# Mutating a minibinder against lumazine synthase

Target, 6,7-dimethyl-8-ribityllumazine synthase from Pseudomonadota: MAHVLIVEARFYSHLNDMLLDGVRSALDAEGHSHETVTVPGALEVPAAIALAADSGRFDAYVALGVVIRGETYHFEVVSNESARGIMALTLDGLAIGNGILTVENEEQALARADKTRKDKGGEAAKAALAMLALKEQFGIG

Starting binder, 70 residues: GMEELTEEDKEEAKEWAAKNKFDDDADNLKVVMGYKKKGKDGNWYAAFELYNKDDDDYYWVPAQKLDFSR

Co-folded model of the target and the binder:
């Protein structure tokens, strides 16, 4: 049994609710406990995970958010820099599943957030748990 | 210490994923972005994002020990 922190950015709240349902369903099915915190945006997710890791309260992490390419210019910056931040943390030994969707439109986001379809929330939860198990097996760092 | 994957590193990462994650042809995969870091044990570890052409979808690969070409 693990205690998992879900760190979410909620710019598209209805899509994020779907992702959360998928994450929580996957964690609950395996008997894991969880907490959820909300941050202003996807760029803040890596820092929030790092702060939470310093607390020693959590075994694994799931990052959630939805980034849709729109007219507002910053899609590539938000997508690439949030992913880079999460990659840095997992390379430092944190067990993280990345469920931040980076898509071209809402249709793509709906397909991926729906736990009866692509279920990227559930996939992220499973990835976080798999990394936690590997950390124990490998003794990394 | 975190470095971007080189193009040669990306080839190694997609070969690994084709064999170990998807049981698929490496030509169906593309490493979108990724980073590597040398662990305390002296081995290289990589984290990267893959696109699978057959699925038309993206996949997260968290820190994985890989033997990069030298």
């Amino acid at each position: 049994m693990a205690h998992v922190l879900i760190v979410e950015a909620r710019f598209y709240s209805h899509l994020n609710d779907m992702l959360l349902d998928g994450v929580r369903s996957a964690l609950d099915a395996e008997g894991h406990s969880h907490e959820t915190v909300t941050v202003p945006g996807a760029l803040e997710v890596p820092a929030a995970i790092a702060l939470a890791a310093d607390s020693g309260r959590f075994d694994a992490y799931v990052a959630l958010g939805v980034v849709i390419r729109g007219e507002t210019y910053h899609f590539e910056v938000v997508s690439n820099e949030s992913a880079r931040g999460i990659m840095a943390l997992t390379l430092d030994g944190l067990a993280i599943g990345n469920g931040i969707l980076t898509v071209e439109n809402e249709e793509q986001a709906l397909a991926r957030a729906d736990k009866t379809r692509k279920d990227k929330g559930g996939e992220a939860a499973k990835a976080a748990l798999a990394m936690l198990a590997l950390k124990e097996q490998f003794g990394i760092g | 210490g975190m470095e971007e994957l080189t193009e040669e590193d990306k080839e190694e990462a997609k070969e690994w994923a084709a064999k170990n994650k998807f049981d698929d042809d490496a030509d169906n995969l593309k490493v979108v972005m990724g980073y590597k870091k040398k662990g305390k044990d002296g081995n290289w570890y990589a984290a990267f994002e893959l696109y699978n052409k057959d699925d038309d979808d993206y996949y997260w690969v968290p820190a994985q020990k890989l033997d990069f070409s030298r």

The site centred on a target helix bearing hydrophobic Met87 and Leu91, flanked by Arg84 and Asp92. It extended to a basic patch (Arg112, Lys118, Lys120) and the target's C-terminal tail. Throughout, residues numbered 80 or higher are the target's, and lower numbers are the binder's. All structures and outcomes here were computed, and real binding may differ.

## Variant 1

Lysine 36 to phenylalanine was paired with alanine 63 to histidine. Lys36, on the first strand, grazed Leu91; loop residue Ala63 rested against Leu91 and hydrogen-bonded through its backbone to Thr90. With these mutations, recognition was predicted to deteriorate. No reliable binding geometry emerged, perhaps because histidine crowded a close backbone approach.

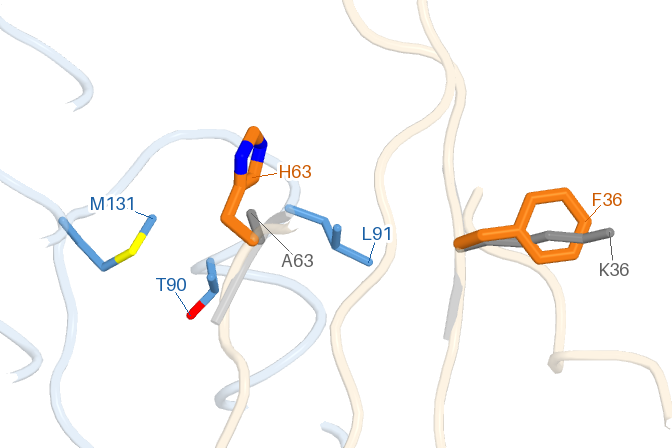
Alanine 63 to histidine and lysine 36 to phenylalanine are shown near Thr90 and Leu91, with old side chains gray, new ones orange and target residues blue. Each close-up shows one of several predicted models, with close polar atoms joined by dashes; a bond that most other predictions lack is treated as absent in the text.

## Variant 2

Tyrosine 35 to leucine accompanied alanine 47 to leucine. Tyr35, on the first strand, lay against Arg84 and Met87; Ala47, on the second, met Met87 and Leu91. The pair greatly weakened predicted affinity. The binder could not be placed confidently; leucine may have been too bulky at 47.

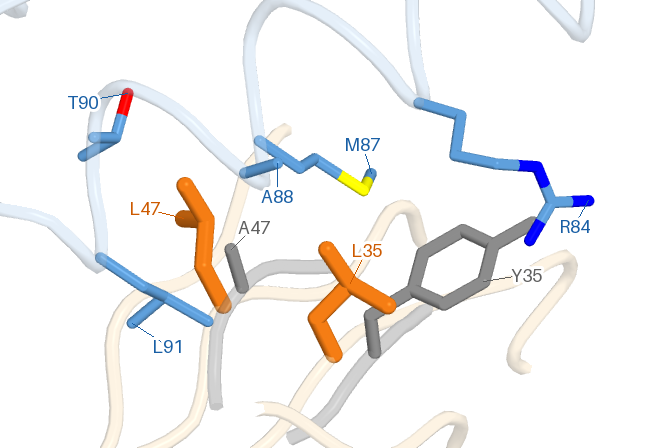
Tyrosine 35 to leucine and alanine 47 to leucine appear with Arg84, Met87 and Leu91.

## Variant 3

This variant changed methionine 2 to tyrosine, glycine 34 to alanine and aspartate 56 to leucine. Loop residue Met2 covered Arg84, Ala88 and Leu91, Gly34 brushed Met87, and third-strand Asp56 made a backbone hydrogen bond to Arg112. The variant was expected to bind far less tightly than the start. Its placement was uncertain, leaving the cause unexplained.

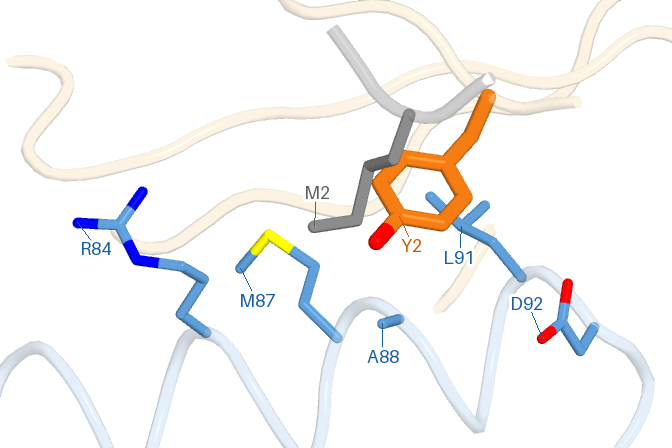
Methionine 2 to tyrosine appears with Arg84, Ala88 and Leu91.

## Variant 4

Tyrosine 35 to isoleucine replaced the ring lying against Arg84 and Met87. Following this mutation, the modelled complex showed impaired binding. Ile35 touched Met87, Ala88 and Leu91, and Glu4 gained a salt bridge to Arg84, but Trp60 lost its Thr90 contact and its hydrogen bond to the Ile96 backbone. The shorter, branched side chain probably shifted how the sheet sat.

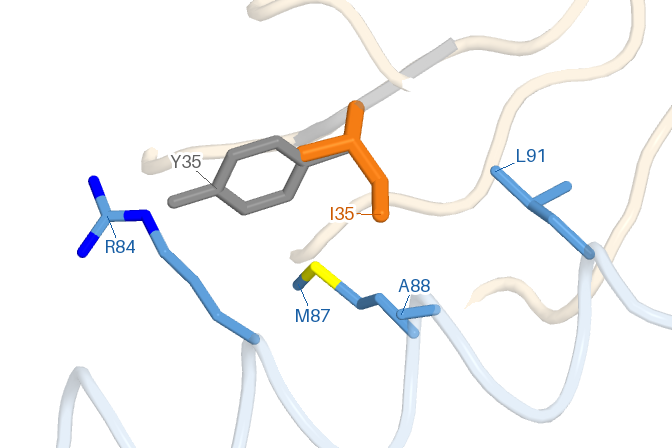
Tyrosine 35 to isoleucine appears with Arg84, Met87, Ala88 and Leu91.

## Variant 5

Lysine 37 to tyrosine joined alanine 46 to leucine and alanine 47 to valine. Lys37 lay along Leu91 and formed a salt bridge with Asp92, Ala46 skimmed Leu91, and Ala47 met Met87 and Leu91. Recognition was predicted to deteriorate sharply. No dependable complex emerged; lost charge pairing or crowding could have been responsible.

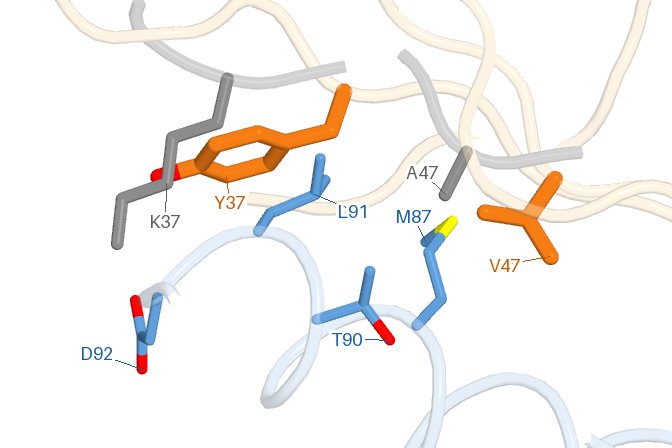
Alanine 47 to valine and lysine 37 to tyrosine appear with Met87, Leu91 and Asp92.

## Variant 6

Methionine 33 to serine came with lysine 37 to valine, both on the first strand. Met33 touched Ala83, Arg84 and Met87, while Lys37 reached Leu91 and Asp92. Together they greatly weakened computed affinity. The geometry was unresolved, but shortening both side chains plausibly uncovered the target helix.

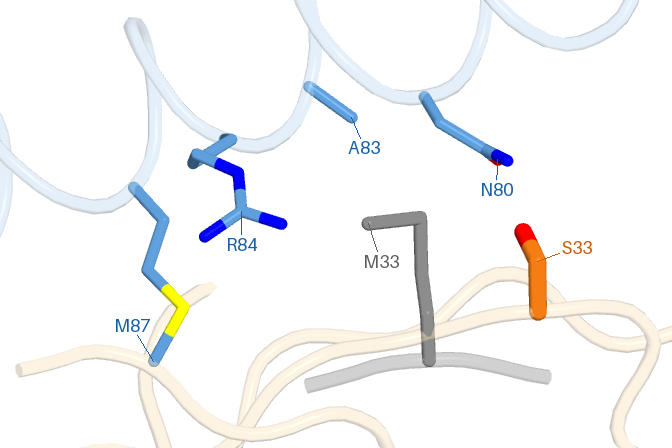
Methionine 33 to serine appears with Ala83, Arg84 and Met87.

## Variant 7

The mutations were methionine 33 to isoleucine, tyrosine 35 to glutamine and tryptophan 60 to tyrosine. Met33 and Tyr35 shared Arg84 and Met87; third-strand Trp60 contacted Ile86, Met87, Thr90 and Asn98 and hydrogen-bonded to the Ile96 backbone. This variant was expected to bind less tightly than the start, still the best design so far. It found no convincing position, possibly because every mutation disturbed packing around Met87.

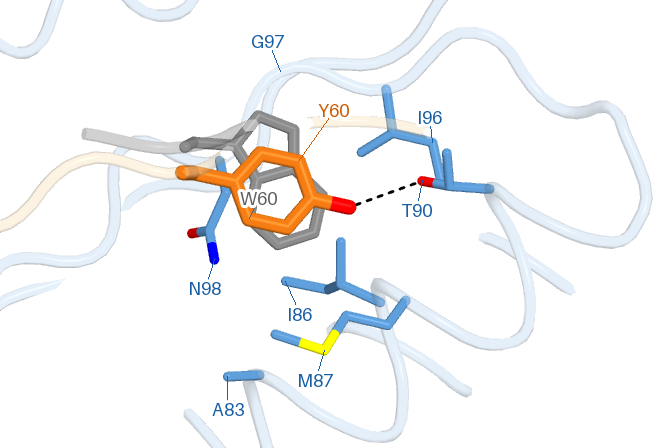
Tryptophan 60 to tyrosine appears with Ile86, Met87, Ile96 and Asn98.

## Variant 8

Tryptophan 60 to phenylalanine altered the same ring, while lysine 65 to proline changed a loop residue with no lasting target contact. Afterwards, the modelled complex showed greatly improved binding, and both mutations were carried forward. Phe60 kept Ile86, Met87 and Asn98 but gave up Thr90 and the hydrogen bond, while Ala63 now nestled against Thr90. Pro65 made no stable contact. The smaller ring may have seated better, or proline may have stiffened the loop; their effects were not separated.

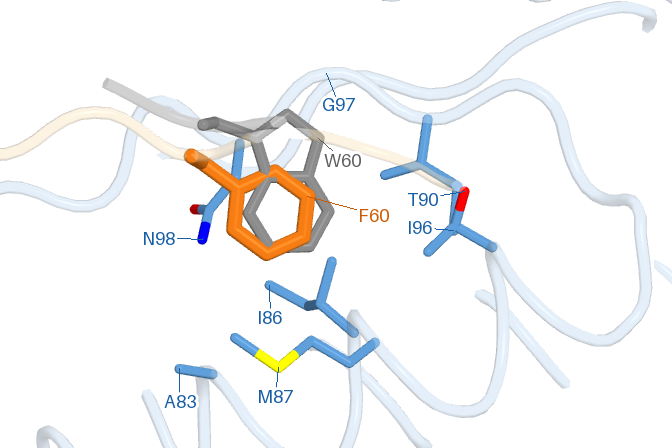
Tryptophan 60 to phenylalanine appears with Ile86, Met87, Thr90 and Asn98.

## Variant 9

Asparagine 52 to lysine changed a second-strand residue that had no regular target partner. Recognition was predicted to improve, and the mutation was kept. Lys52 also lacked a partner, but loop residue Lys40 gained backbone hydrogen bonds to Gly139 and Ile140 and contact with Gly141. The effect was presumably indirect, by a route the contacts did not reveal.

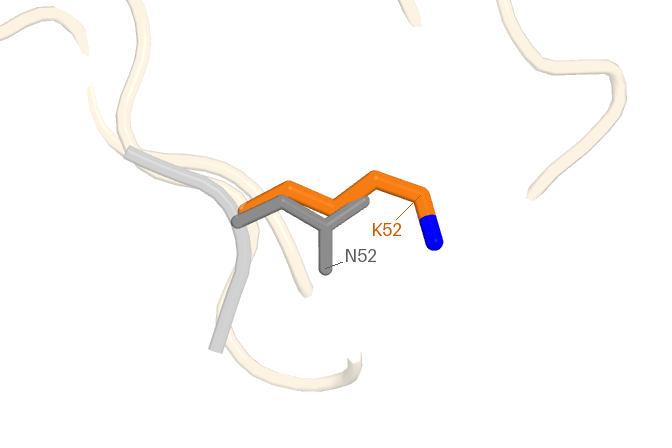
Asparagine 52 to lysine appears with no target residue close enough to draw.

## Variant 10

Valine 61 to isoleucine enlarged a third-strand residue lacking persistent target contact. Taken alone, it was expected to leave binding about as tight as in the best design so far, and was not kept. Ile61 likewise made no lasting contact, so its extra carbon probably offered the interface little.

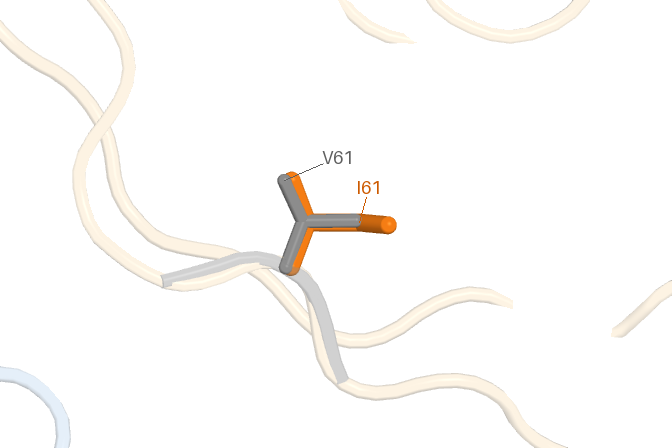
Valine 61 to isoleucine appears with no target residue close enough to draw.

## Variant 11

Lysine 36 to threonine and lysine 53 to proline accompanied valine 61 to isoleucine. Lys36 grazed Leu91; loop residue Lys53 and Val61 had no consistent target partners. Following these mutations, predicted binding improved, and all three were kept. Their contacts were unchanged, while Met33 lost Ala83, and Lys40 and Tyr45 lost hydrogen bonds to Gly139. Contacts did not explain the gain; strand-favoring threonine and rigid proline may have steadied the fold.

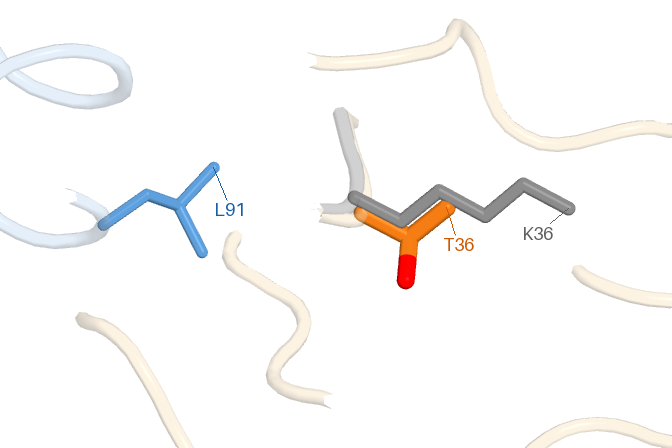
Lysine 36 to threonine appears with Leu91.

## Variant 12

Lysine 37 to leucine was paired with glycine 39 to lysine. Lys37 engaged Leu91 and Asp92; Gly39, further along the strand, brushed Gly139 and Ile140. The pair weakened predicted affinity. Leu37 retained only Leu91, and Lys39 hydrogen-bonded to the Leu91 backbone, while Lys40 and Asp41 lost backbone bonds to the target's tail. Losing these and the salt bridge probably outweighed the gains.

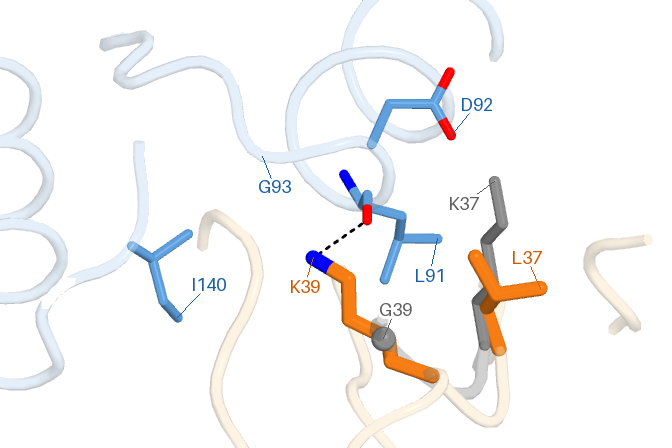
Lysine 37 to leucine and glycine 39 to lysine appear with Leu91, Asp92 and Ile140.

## Variant 13

Phenylalanine 60 to isoleucine came with alanine 63 to serine. Phe60 contacted Ile86, Met87 and Asn98; Ala63 sat against Thr90 and Leu91. Recognition was predicted to deteriorate severely. No trustworthy arrangement emerged; removing the ring or adding a hydroxyl may have spoiled nonpolar packing.

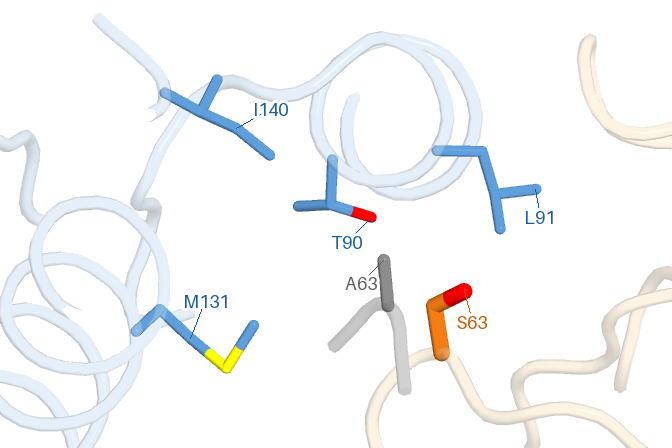
Alanine 63 to serine appears with Thr90 and Leu91.

## Variant 14

Tyrosine 35 to arginine and phenylalanine 60 to proline replaced rings that both touched Met87. The combination greatly weakened computed affinity. Arg35 kept the tyrosine's partners and hydrogen-bonded to the Arg84 backbone, but brought positive charge close to that arginine. Pro60 touched only Asn98. Repulsion, lost packing and proline's poor fit in strands were all plausible causes.

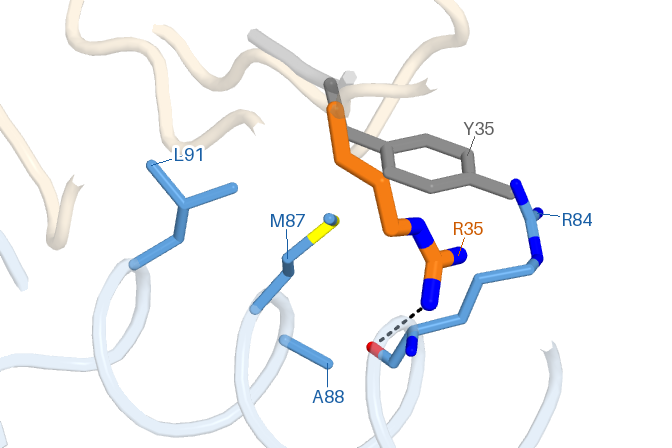
Tyrosine 35 to arginine appears with Arg84 and Met87.

## Variant 15

Aspartate 41 to asparagine accompanied aspartate 57 to serine. Loop residue Asp41 hydrogen-bonded to Gly139; third-strand Asp57 formed salt bridges with Arg112, Lys118 and Lys120. This variant was expected to bind far less tightly than the best design so far. Ser57 managed only a hydrogen bond to Arg112, Asn41 disengaged, and Lys40 and Tyr45 lost tail contacts. Both charge pairing and the hold on the tail probably mattered.

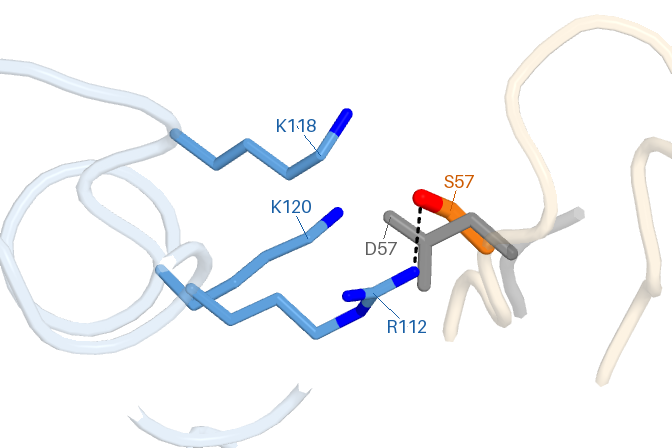
Aspartate 57 to serine appears with Arg112, Lys118 and Lys120.

## Variant 16

Alanine 46 to tryptophan joined tyrosine 58 to aspartate and phenylalanine 60 to tyrosine. Ala46 skimmed Leu91, the Tyr58 backbone hydrogen-bonded to Lys120, and Phe60 met Ile86, Met87 and Asn98. Afterwards, the modelled complex showed greatly impaired binding. Asp58 and Asp56 gained salt bridges to Arg112 and Trp46 still only skimmed Leu91, while Tyr60 lost Ile86 and backbone bonds to the tail broke. The added charge apparently could not compensate.

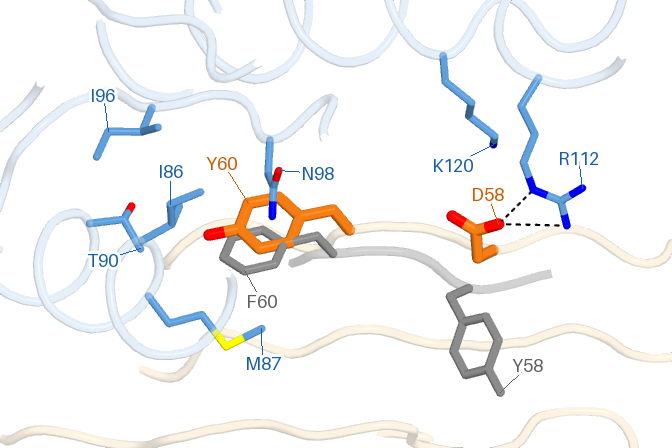
Phenylalanine 60 to tyrosine and tyrosine 58 to aspartate appear with Ile86, Met87, Arg112 and Lys120.

## Variant 17

Glycine 34 to asparagine came with tyrosine 35 to arginine. Gly34 brushed Met87, and Tyr35 lay against Arg84 and Met87. Recognition was predicted to deteriorate sharply. The binder's position was unclear; crowding at 34 or repulsion from Arg84 may have contributed.

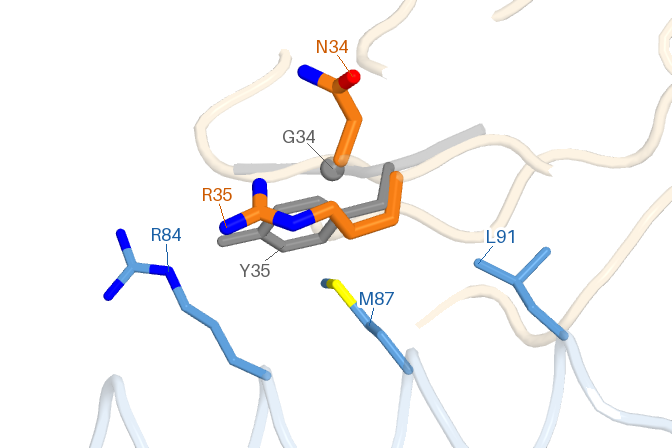
Tyrosine 35 to arginine and glycine 34 to asparagine appear with Arg84, Met87 and Leu91.

## The design and its target

The best design overall was variant 11: GMEELTEEDKEEAKEWAAKNKFDDDADNLKVVMGYTKKGKDGNWYAAFELYKPDDDDYYFIPAQPLDFSR

It carried Thr36, Lys52, Pro53, Phe60, Ile61 and Pro65, and was predicted to bind far better than the start, with a confidently modelled interface.

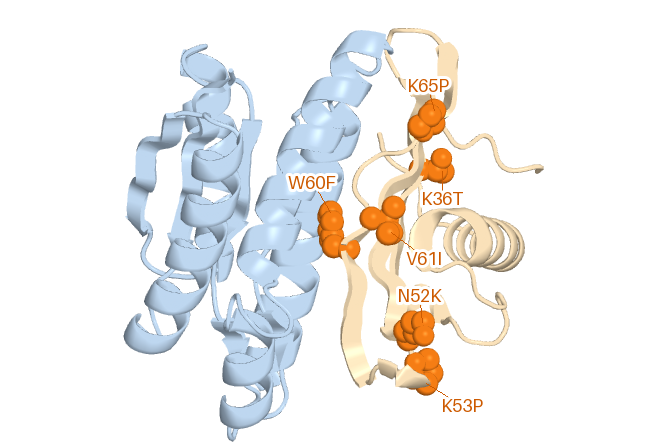
The whole complex shows the target pale blue and the binder pale orange, with side chains that differ from the start as orange spheres.

The predictions favored covering Met87 and Leu91 with largely nonpolar side chains: methionines at 2 and 33, tyrosine at 35, phenylalanine at 60 and small alanines at 47 and 63. Around this core they favored complementary charges, Lys37 for Asp92 and Asp57 for the basic patch. The target's tail was held by the backbones of Lys40 and Asp41, with Tyr45 and Pro65 against Phe138.

The predictions disfavored isoleucine at 35. Less certainly, because the mutations came in groups, they argued against arginine at 35, enlarging 34, 47 or 63, neutralizing 37 or 57, and replacing Phe60.